# A minibinder against a DUF192 protein

Our target was a DUF192 domain-containing protein from Bdellovibrionota, possibly a single domain of it.

Target sequence: MAFFQSPWTPFDTDSGGRKVLKLKSLKNQAVIADKCIVAERFLDRLRGLIGRTLLASGEGMLFPRCNDVHMWFMRIPIDIVFLTELPGIEGSRKFKVCSVREQAMPWRLLPLRDGRAEHTLELPAGTVRAQSIHPGDELCIA

The starting minibinder, 83 residues long: MSIKEEALEVVDELARKLENEEISREAAIEAVEKLLEKAKERRESPKAIKMFKHFISWLKEAPKEDLAELADIMKEIIEEVLQ

Computed backbone of the complex, before any changes:
């Protein structure tokens, strides 16, 4: 039996660049985000928390090893998807949706969290409904 | 001077000094701690107090090479949070 690798293996990054991924839903092959930024470094995570005035259709941000979201410094509402990582196949990484939070509003004082989750995906508000993303769904890097 | 103007001046100077390696992490933290204490003395909003506490936490947490850019991010947050 092949055992699951460590919970998170960092992605390779080009010099000075952030890793950008394409994510799709396995149940319908729909592309959830075609420009999903992976926030692995301290500043990348912090920038995912502040100052954004726009998160366009097709964009997203994946926060590895993160199971709570502070909306304190956000300027726009977003959808939040809490994930666990599943064993992948041939270099493809897979995730299972633990829970979702639709239309998380800016300047919320308390964090949004799911203690079961290993990772957090932030998407444009409305994406969860539009793509019918539900707990139990499987997503993969395309 | 308002707390916003004072905080912007302090953090702008920190950003410059951190970029040029003219100030230590510890001295940068102390500068923001002074802003926090001033905000408490003036009974500034809970948002302002929490903001300065976050800044101190981030300055303690960030890798050394990120400190100057963190200060720039703190300036952005001051513009959003304080009037």
């Amino acid at each position: 039996m092949a055992f699951f690798q460590s919970p998170w293996t960092p992605f390779d990054t080009d010099s000075g660049g952030r890793k950008v991924l394409k994510l799709k839903s396995l149940k319908n092959q729909a592309v959830i985000a075609d420009k999903c930024i992976v926030a692995e470094r301290f500043l990348d995570r912090l920038r995912g928390l502040i100052g954004r005035t726009l998160l366009a259709s097709g964009e997203g941000m994946l926060f590895p090893r993160c199971n709570d979201v502070h909306m304190w410094f956000m300027r726009i509402p977003i959808d939040i998807v809490f994930l666990t990582e599943l064993p992948g196949i041939e270099g493809s990484r897979k995730f299972k949706v633990c829970s979702v939070r639709e239309q998380a509003m800016p300047w919320r004082l308390l964090p949004l969290r799911d203690g079961r989750a290993e990772h957090t995906l932030e998407l444009p508000a409305g994406t969860v409904r539009a793509q019918s993303i539900h707990p139990g769904d499987e997503l993969c890097i395309a | 001077m308002s707390i916003k103007e004072e905080a912007l001046e302090v953090v702008d100077e920190l950003a410059r000094k951190l970029e040029n390696e003219e100030i230590s992490r510890e001295a940068a933290i102390e500068a923001v701690e002074k802003l926090l204490e001033k905000a408490k003395e003036r009974r500034e909003s809970p948002k302002a107090i929490k903001m300065f506490k976050h800044f101190i936490s981030w300055l303690k947490e960030a890798p050394k090479e990120d400190l100057a850019e963190l200060a720039d991010i703190m300036k952005e947050i001051i513009e959003e949070v304080l009037q």

The target's site had a helical part, carrying F42, L43, L46, R47 and I50, and loops carrying R52, W72, F73, R75 and W107. Picture a greasy, aromatic surface dotted with arginines. The binder met it with helices 3 and 4 and the loop between them.

Every structure and outcome here came from computer prediction, and binding was never measured. Each mutant was made from, and compared with, the best design so far, which I'll call the working design.

## Helix 4 and the loop before it

We began in binder helix 4 with I77V, which was predicted to be harmless. Isoleucine had rested against target I50 and F73, whereas the shorter valine touched W72 and F73. The trade seemed even, and the working design kept isoleucine.

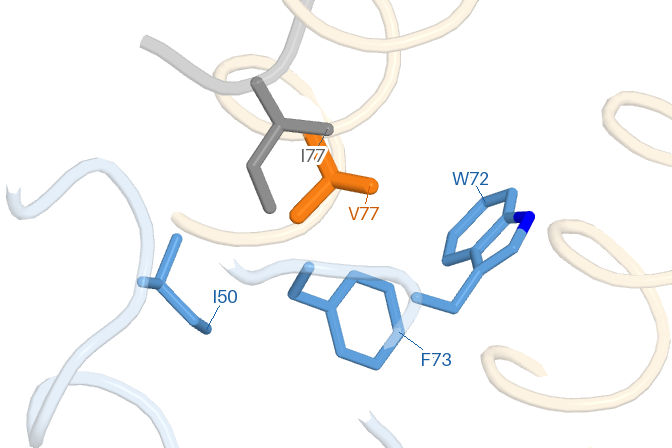
I77V, with the old side chain in gray, the new one in orange, and target I50, W72 and F73 in blue. Dashes in these pictures mark polar contacts in a single prediction; some don't hold up in repeat predictions, and the text doesn't count them.

At the same position, I77L was predicted to boost binding. Leucine met target I50 and F73 just as isoleucine had, so the partners alone did not explain the gain; perhaps its different branching fitted better. This mutant became the working design.

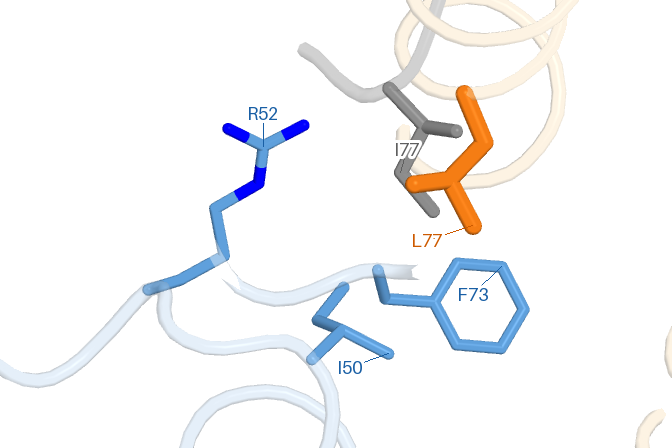
I77L beside target I50, R52 and F73.

In the binder's loop, P63A was predicted to be harmful. Proline had leaned on target F42, while alanine found no lasting partner, although binder E69 gained packing against target R47. The proline ring probably offered both surface and stiffness, and it stayed.

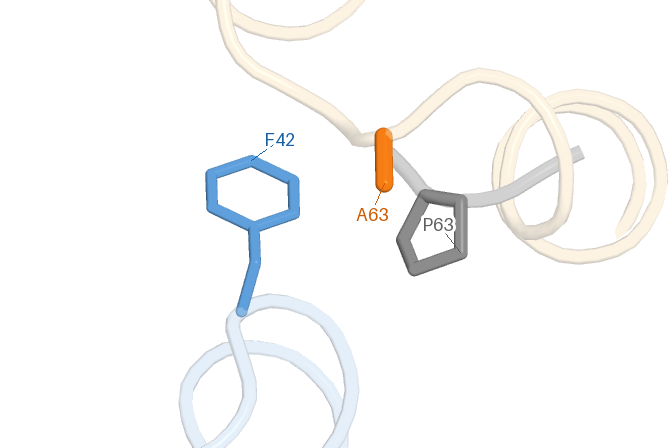
P63A next to target F42.

## Across the paired helices

W58L, in helix 3, was inferior by the score. In the working design, tryptophan spanned target F42, L46, I50 and F73. Leucine reached only F42 and L46, apparently too small to link the helical part of the site to the loops.

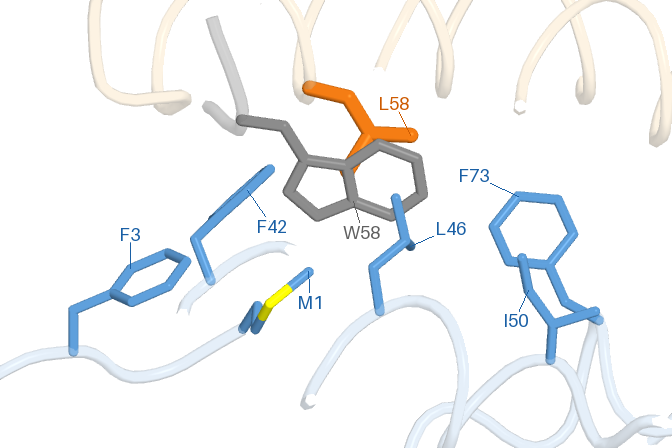
W58L among target F42, L46, I50 and F73.

The helix 4 swap L70E was expected to give a far weaker binder. Leucine had lain against target F42, and with glutamate the binder could not be placed reliably. Burying a negative charge beside that nonpolar ring was the likely cost.

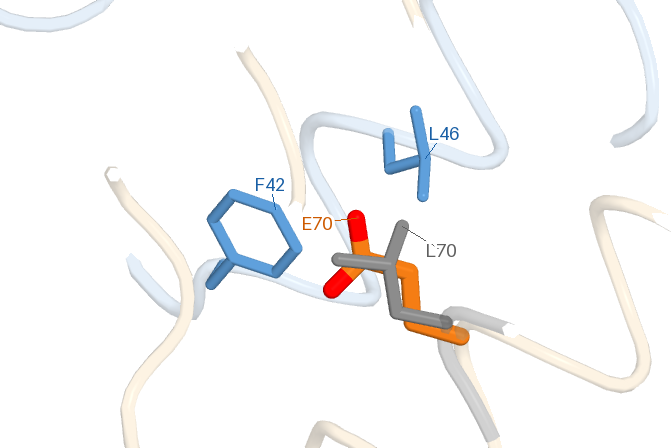
L70E with target F42 and L46.

Back at position 77, L77Y was predicted to diminish binding. Tyrosine kept target I50 and F73 and hydrogen-bonded to the backbone of target L46, but the binder shifted. Its P63 and L70 left target F42 and its I73 left target L46, while new contacts formed with target L43 and R41. Making room for the ring seemed to cost more than it returned.

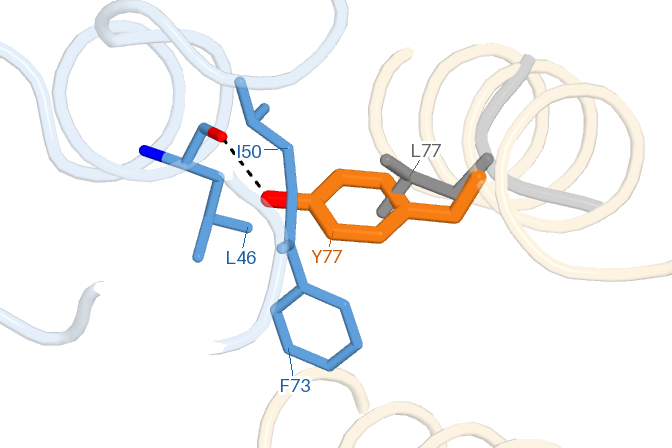
L77Y with target L46, I50 and F73, the old binder overlaid on the new pose.

E69W, also in helix 4, was predicted to be very harmful. Glutamate had touched target L43 and formed a salt bridge with target R47; the mutant had no trustworthy placement. Lost charge pairing, added bulk or both could have been responsible.

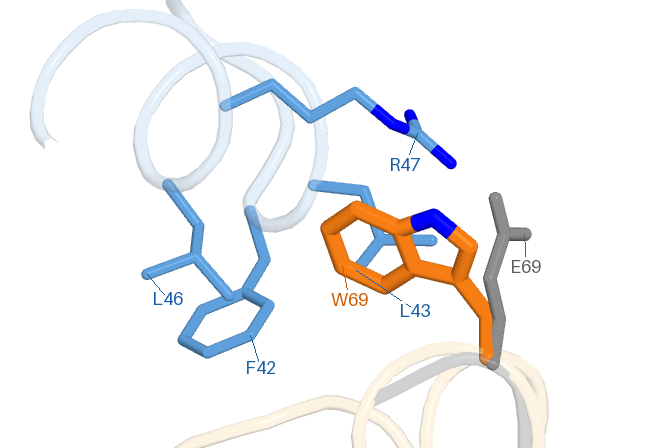
E69W overlaid on the earlier pose, with target F42, L43, L46 and R47.

## The end of helix 3

Reversing a charge with E61K was expected to make a weaker binder. Glutamate had sat against target F42, which lysine only grazed. Binder L70 also lost F42, and binder E80 lost its salt bridge to target R52, so the effects spread beyond the swap.

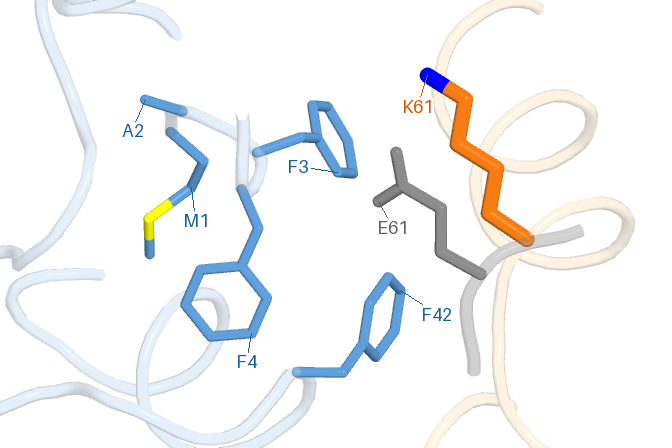
E61K near target F42 and residues M1 through F4.

The amide version, E61Q, was inferior by the score too. Glutamine preserved the contact with target F42, though binder E80 again parted from target R52. With shape nearly unchanged, the result suggested that the negative charge mattered.

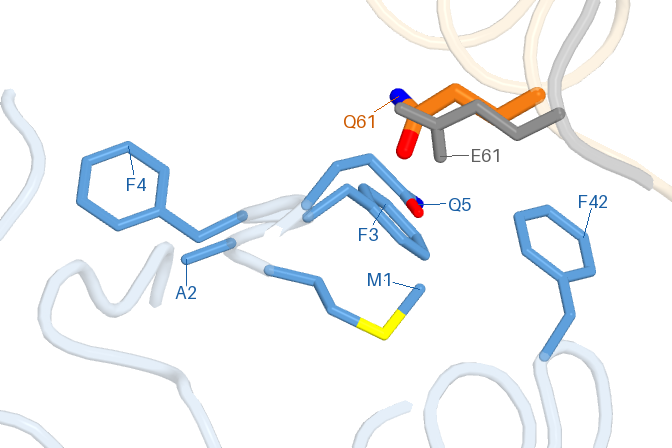
E61Q near target F42 and residues M1 through Q5.

Next came W58M, predicted to diminish binding sharply. Where tryptophan had stretched from target F42 to F73, methionine gave no dependable binding arrangement. A flexible chain presumably could not stand in for a broad, rigid ring, though why it fared worse than leucine was unclear.

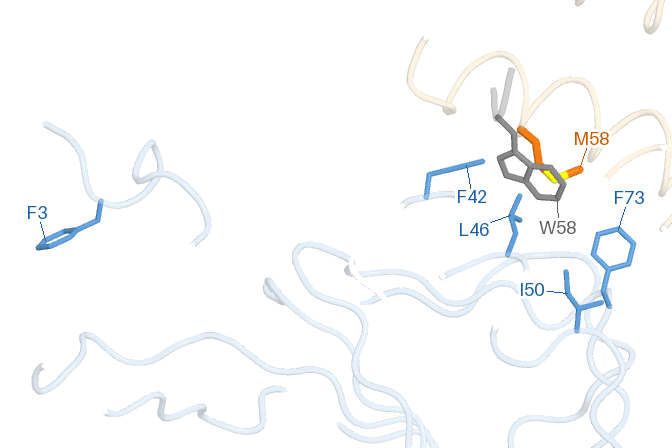
W58M among target F42, L46, I50 and F73.

What about another aromatic? W58Y was predicted to be harmful. Tyrosine held target F42, L46 and F73 but missed I50, suggesting that the smaller ring lacked reach. Elsewhere, binder V81 picked up target W107 and binder E80 lost target R52. The working design still carried only I77L.

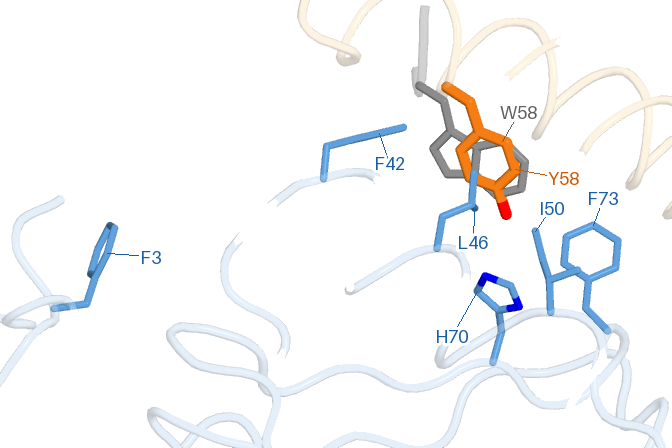
W58Y with target F42, L46, I50, H70 and F73.

## The edges and the aromatic patches

Near the end of helix 4, E80Y was predicted to make no real difference. Glutamate's salt bridges to target R52 and R75 gave way to tyrosine packing against target F73, R75 and W107, with a hydrogen bond to W107. These different chemistries apparently balanced, and the swap was not kept.

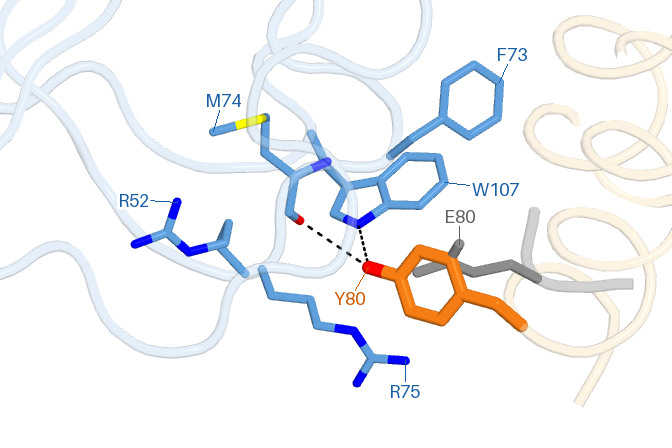
E80Y beside target R52, F73, R75 and W107.

At the other edge, E61R was expected to yield a weaker binder. Arginine scarcely brushed target F42, where glutamate had packed. Binder L70 lost F42 and binder E80 lost target R52, although binder V81 gained target W107. This again pointed to a preference for negative charge, though no salt bridge from E61 accounted for it.

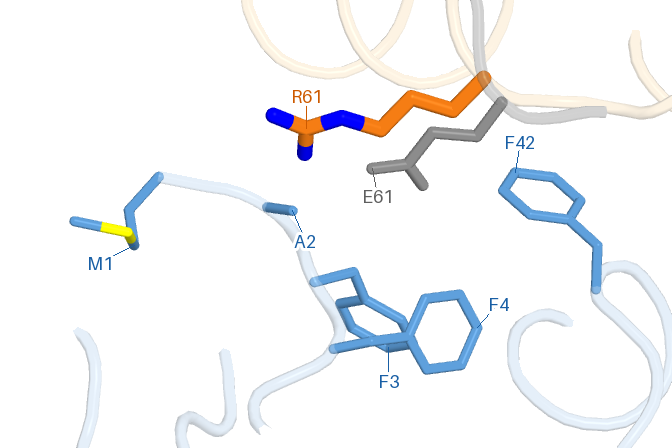
E61R near target F42 and residues M1 through F4.

H54N, in helix 3, was far inferior by the score. Histidine had lain against target F73; asparagine touched W72 instead, and the bridge from binder E80 to target R52 disappeared. A small amide was probably a poor substitute for ring-to-ring packing.

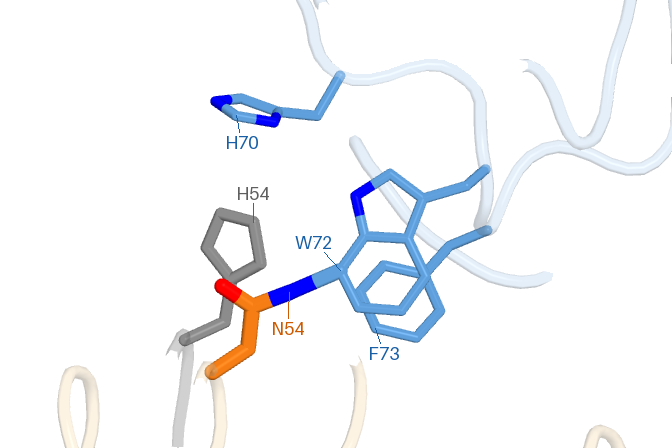
H54N with target H70, W72 and F73.

One turn along, W58F was predicted to diminish binding. Like tyrosine, phenylalanine retained target F42, L46 and F73 without reaching I50. Binder L70 and E80 also let go of target F42 and R52, respectively. Being aromatic was apparently not enough without tryptophan's size.

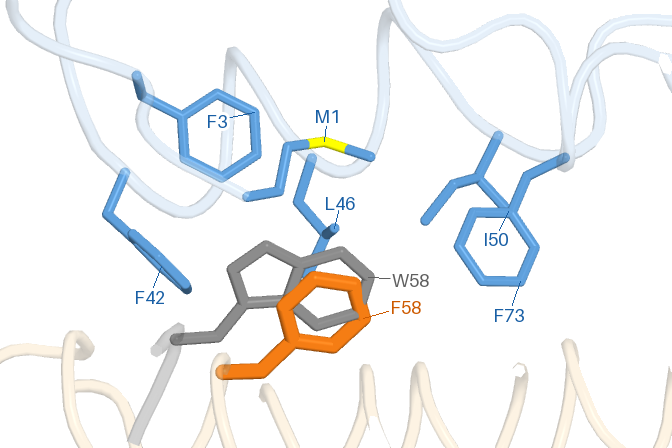
W58F among target F42, L46, I50 and F73.

## From the middle of helix 4 to the target's loops

The I73S mutant was expected to be a much weaker binder. Isoleucine had nestled against target L46, and with serine no convincing complex emerged. A small polar group probably left that greasy spot poorly covered.

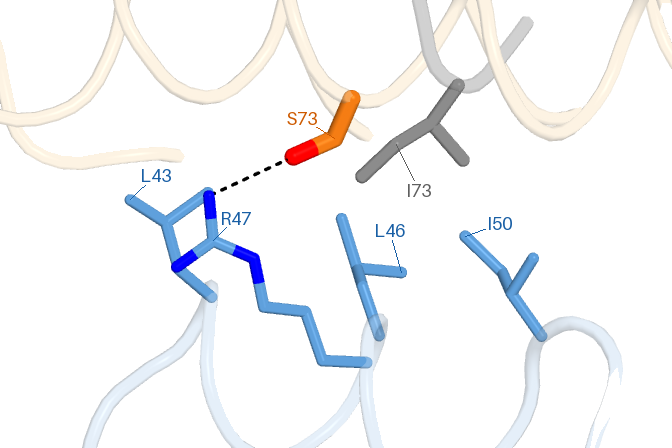
I73S with target L43, L46, R47 and I50.

For L77H, the prediction was a large drop in binding. Histidine touched target I50 and F73 as leucine had, while binder E80 lost target R52. That bridge had seemed dispensable in E80Y, so the likelier problem was a polar ring in a spot suited to aliphatic side chains.

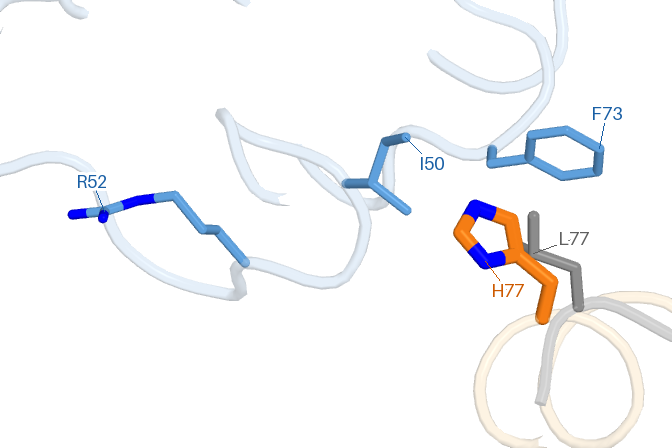
L77H beside target I50, R52 and F73.

In binder helix 3, K50I was predicted to be helpful. Lysine had touched target W72 and hydrogen-bonded to the backbone of target L109; isoleucine kept only W72. Meanwhile, binder V81 gained target W107 and binder W58 lost target F42. A nonpolar neighbour for W72 may have outweighed the hydrogen bond, and the swap was carried forward.

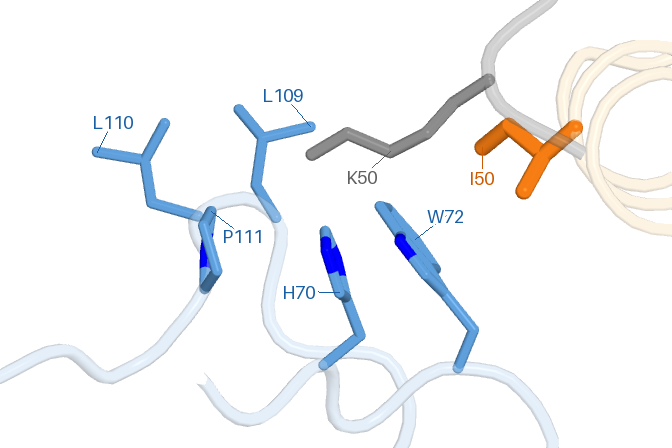
K50I with target H70, W72, L109, L110 and P111.

## The interface as a whole

The best design overall combined I77L and K50I. It was far superior to the start by the score, although its interface was predicted with only moderate confidence.

Final sequence: MSIKEEALEVVDELARKLENEEISREAAIEAVEKLLEKAKERRESPKAIIMFKHFISWLKEAPKEDLAELADIMKELIEEVLQ

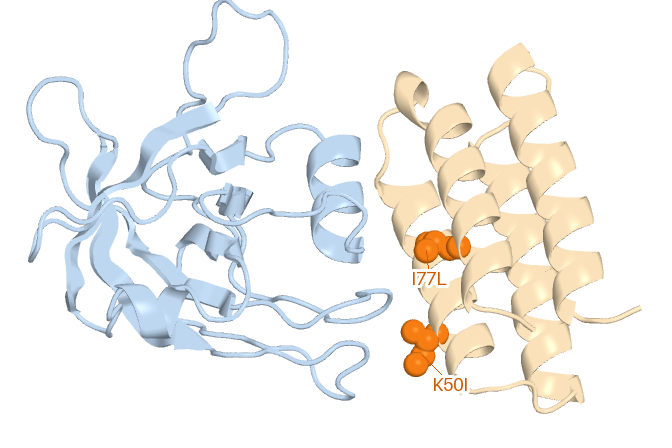
The final complex, with the target in pale blue, the binder in pale orange, and the I77L and K50I side chains as orange spheres.

So what did this target want? The predictions favored a continuous nonpolar face: binder P63 and L70 on target F42, binder I73 on target L46, and a full-sized tryptophan at 58 across target L46, I50 and F73. Toward the target's loops, they preferred leucine at 77 and histidine at 54 against target F73, and isoleucine at binder position 50 against target W72.

Around that face, they favored glutamate at 69, paired with target R47, and at 61, while position 80 accepted either glutamate or tyrosine. The things to avoid were charged or small polar groups in the greasy centre, polar rings at 77, smaller side chains at 54, 58 or 63, and giving up the glutamate at 61 or 69.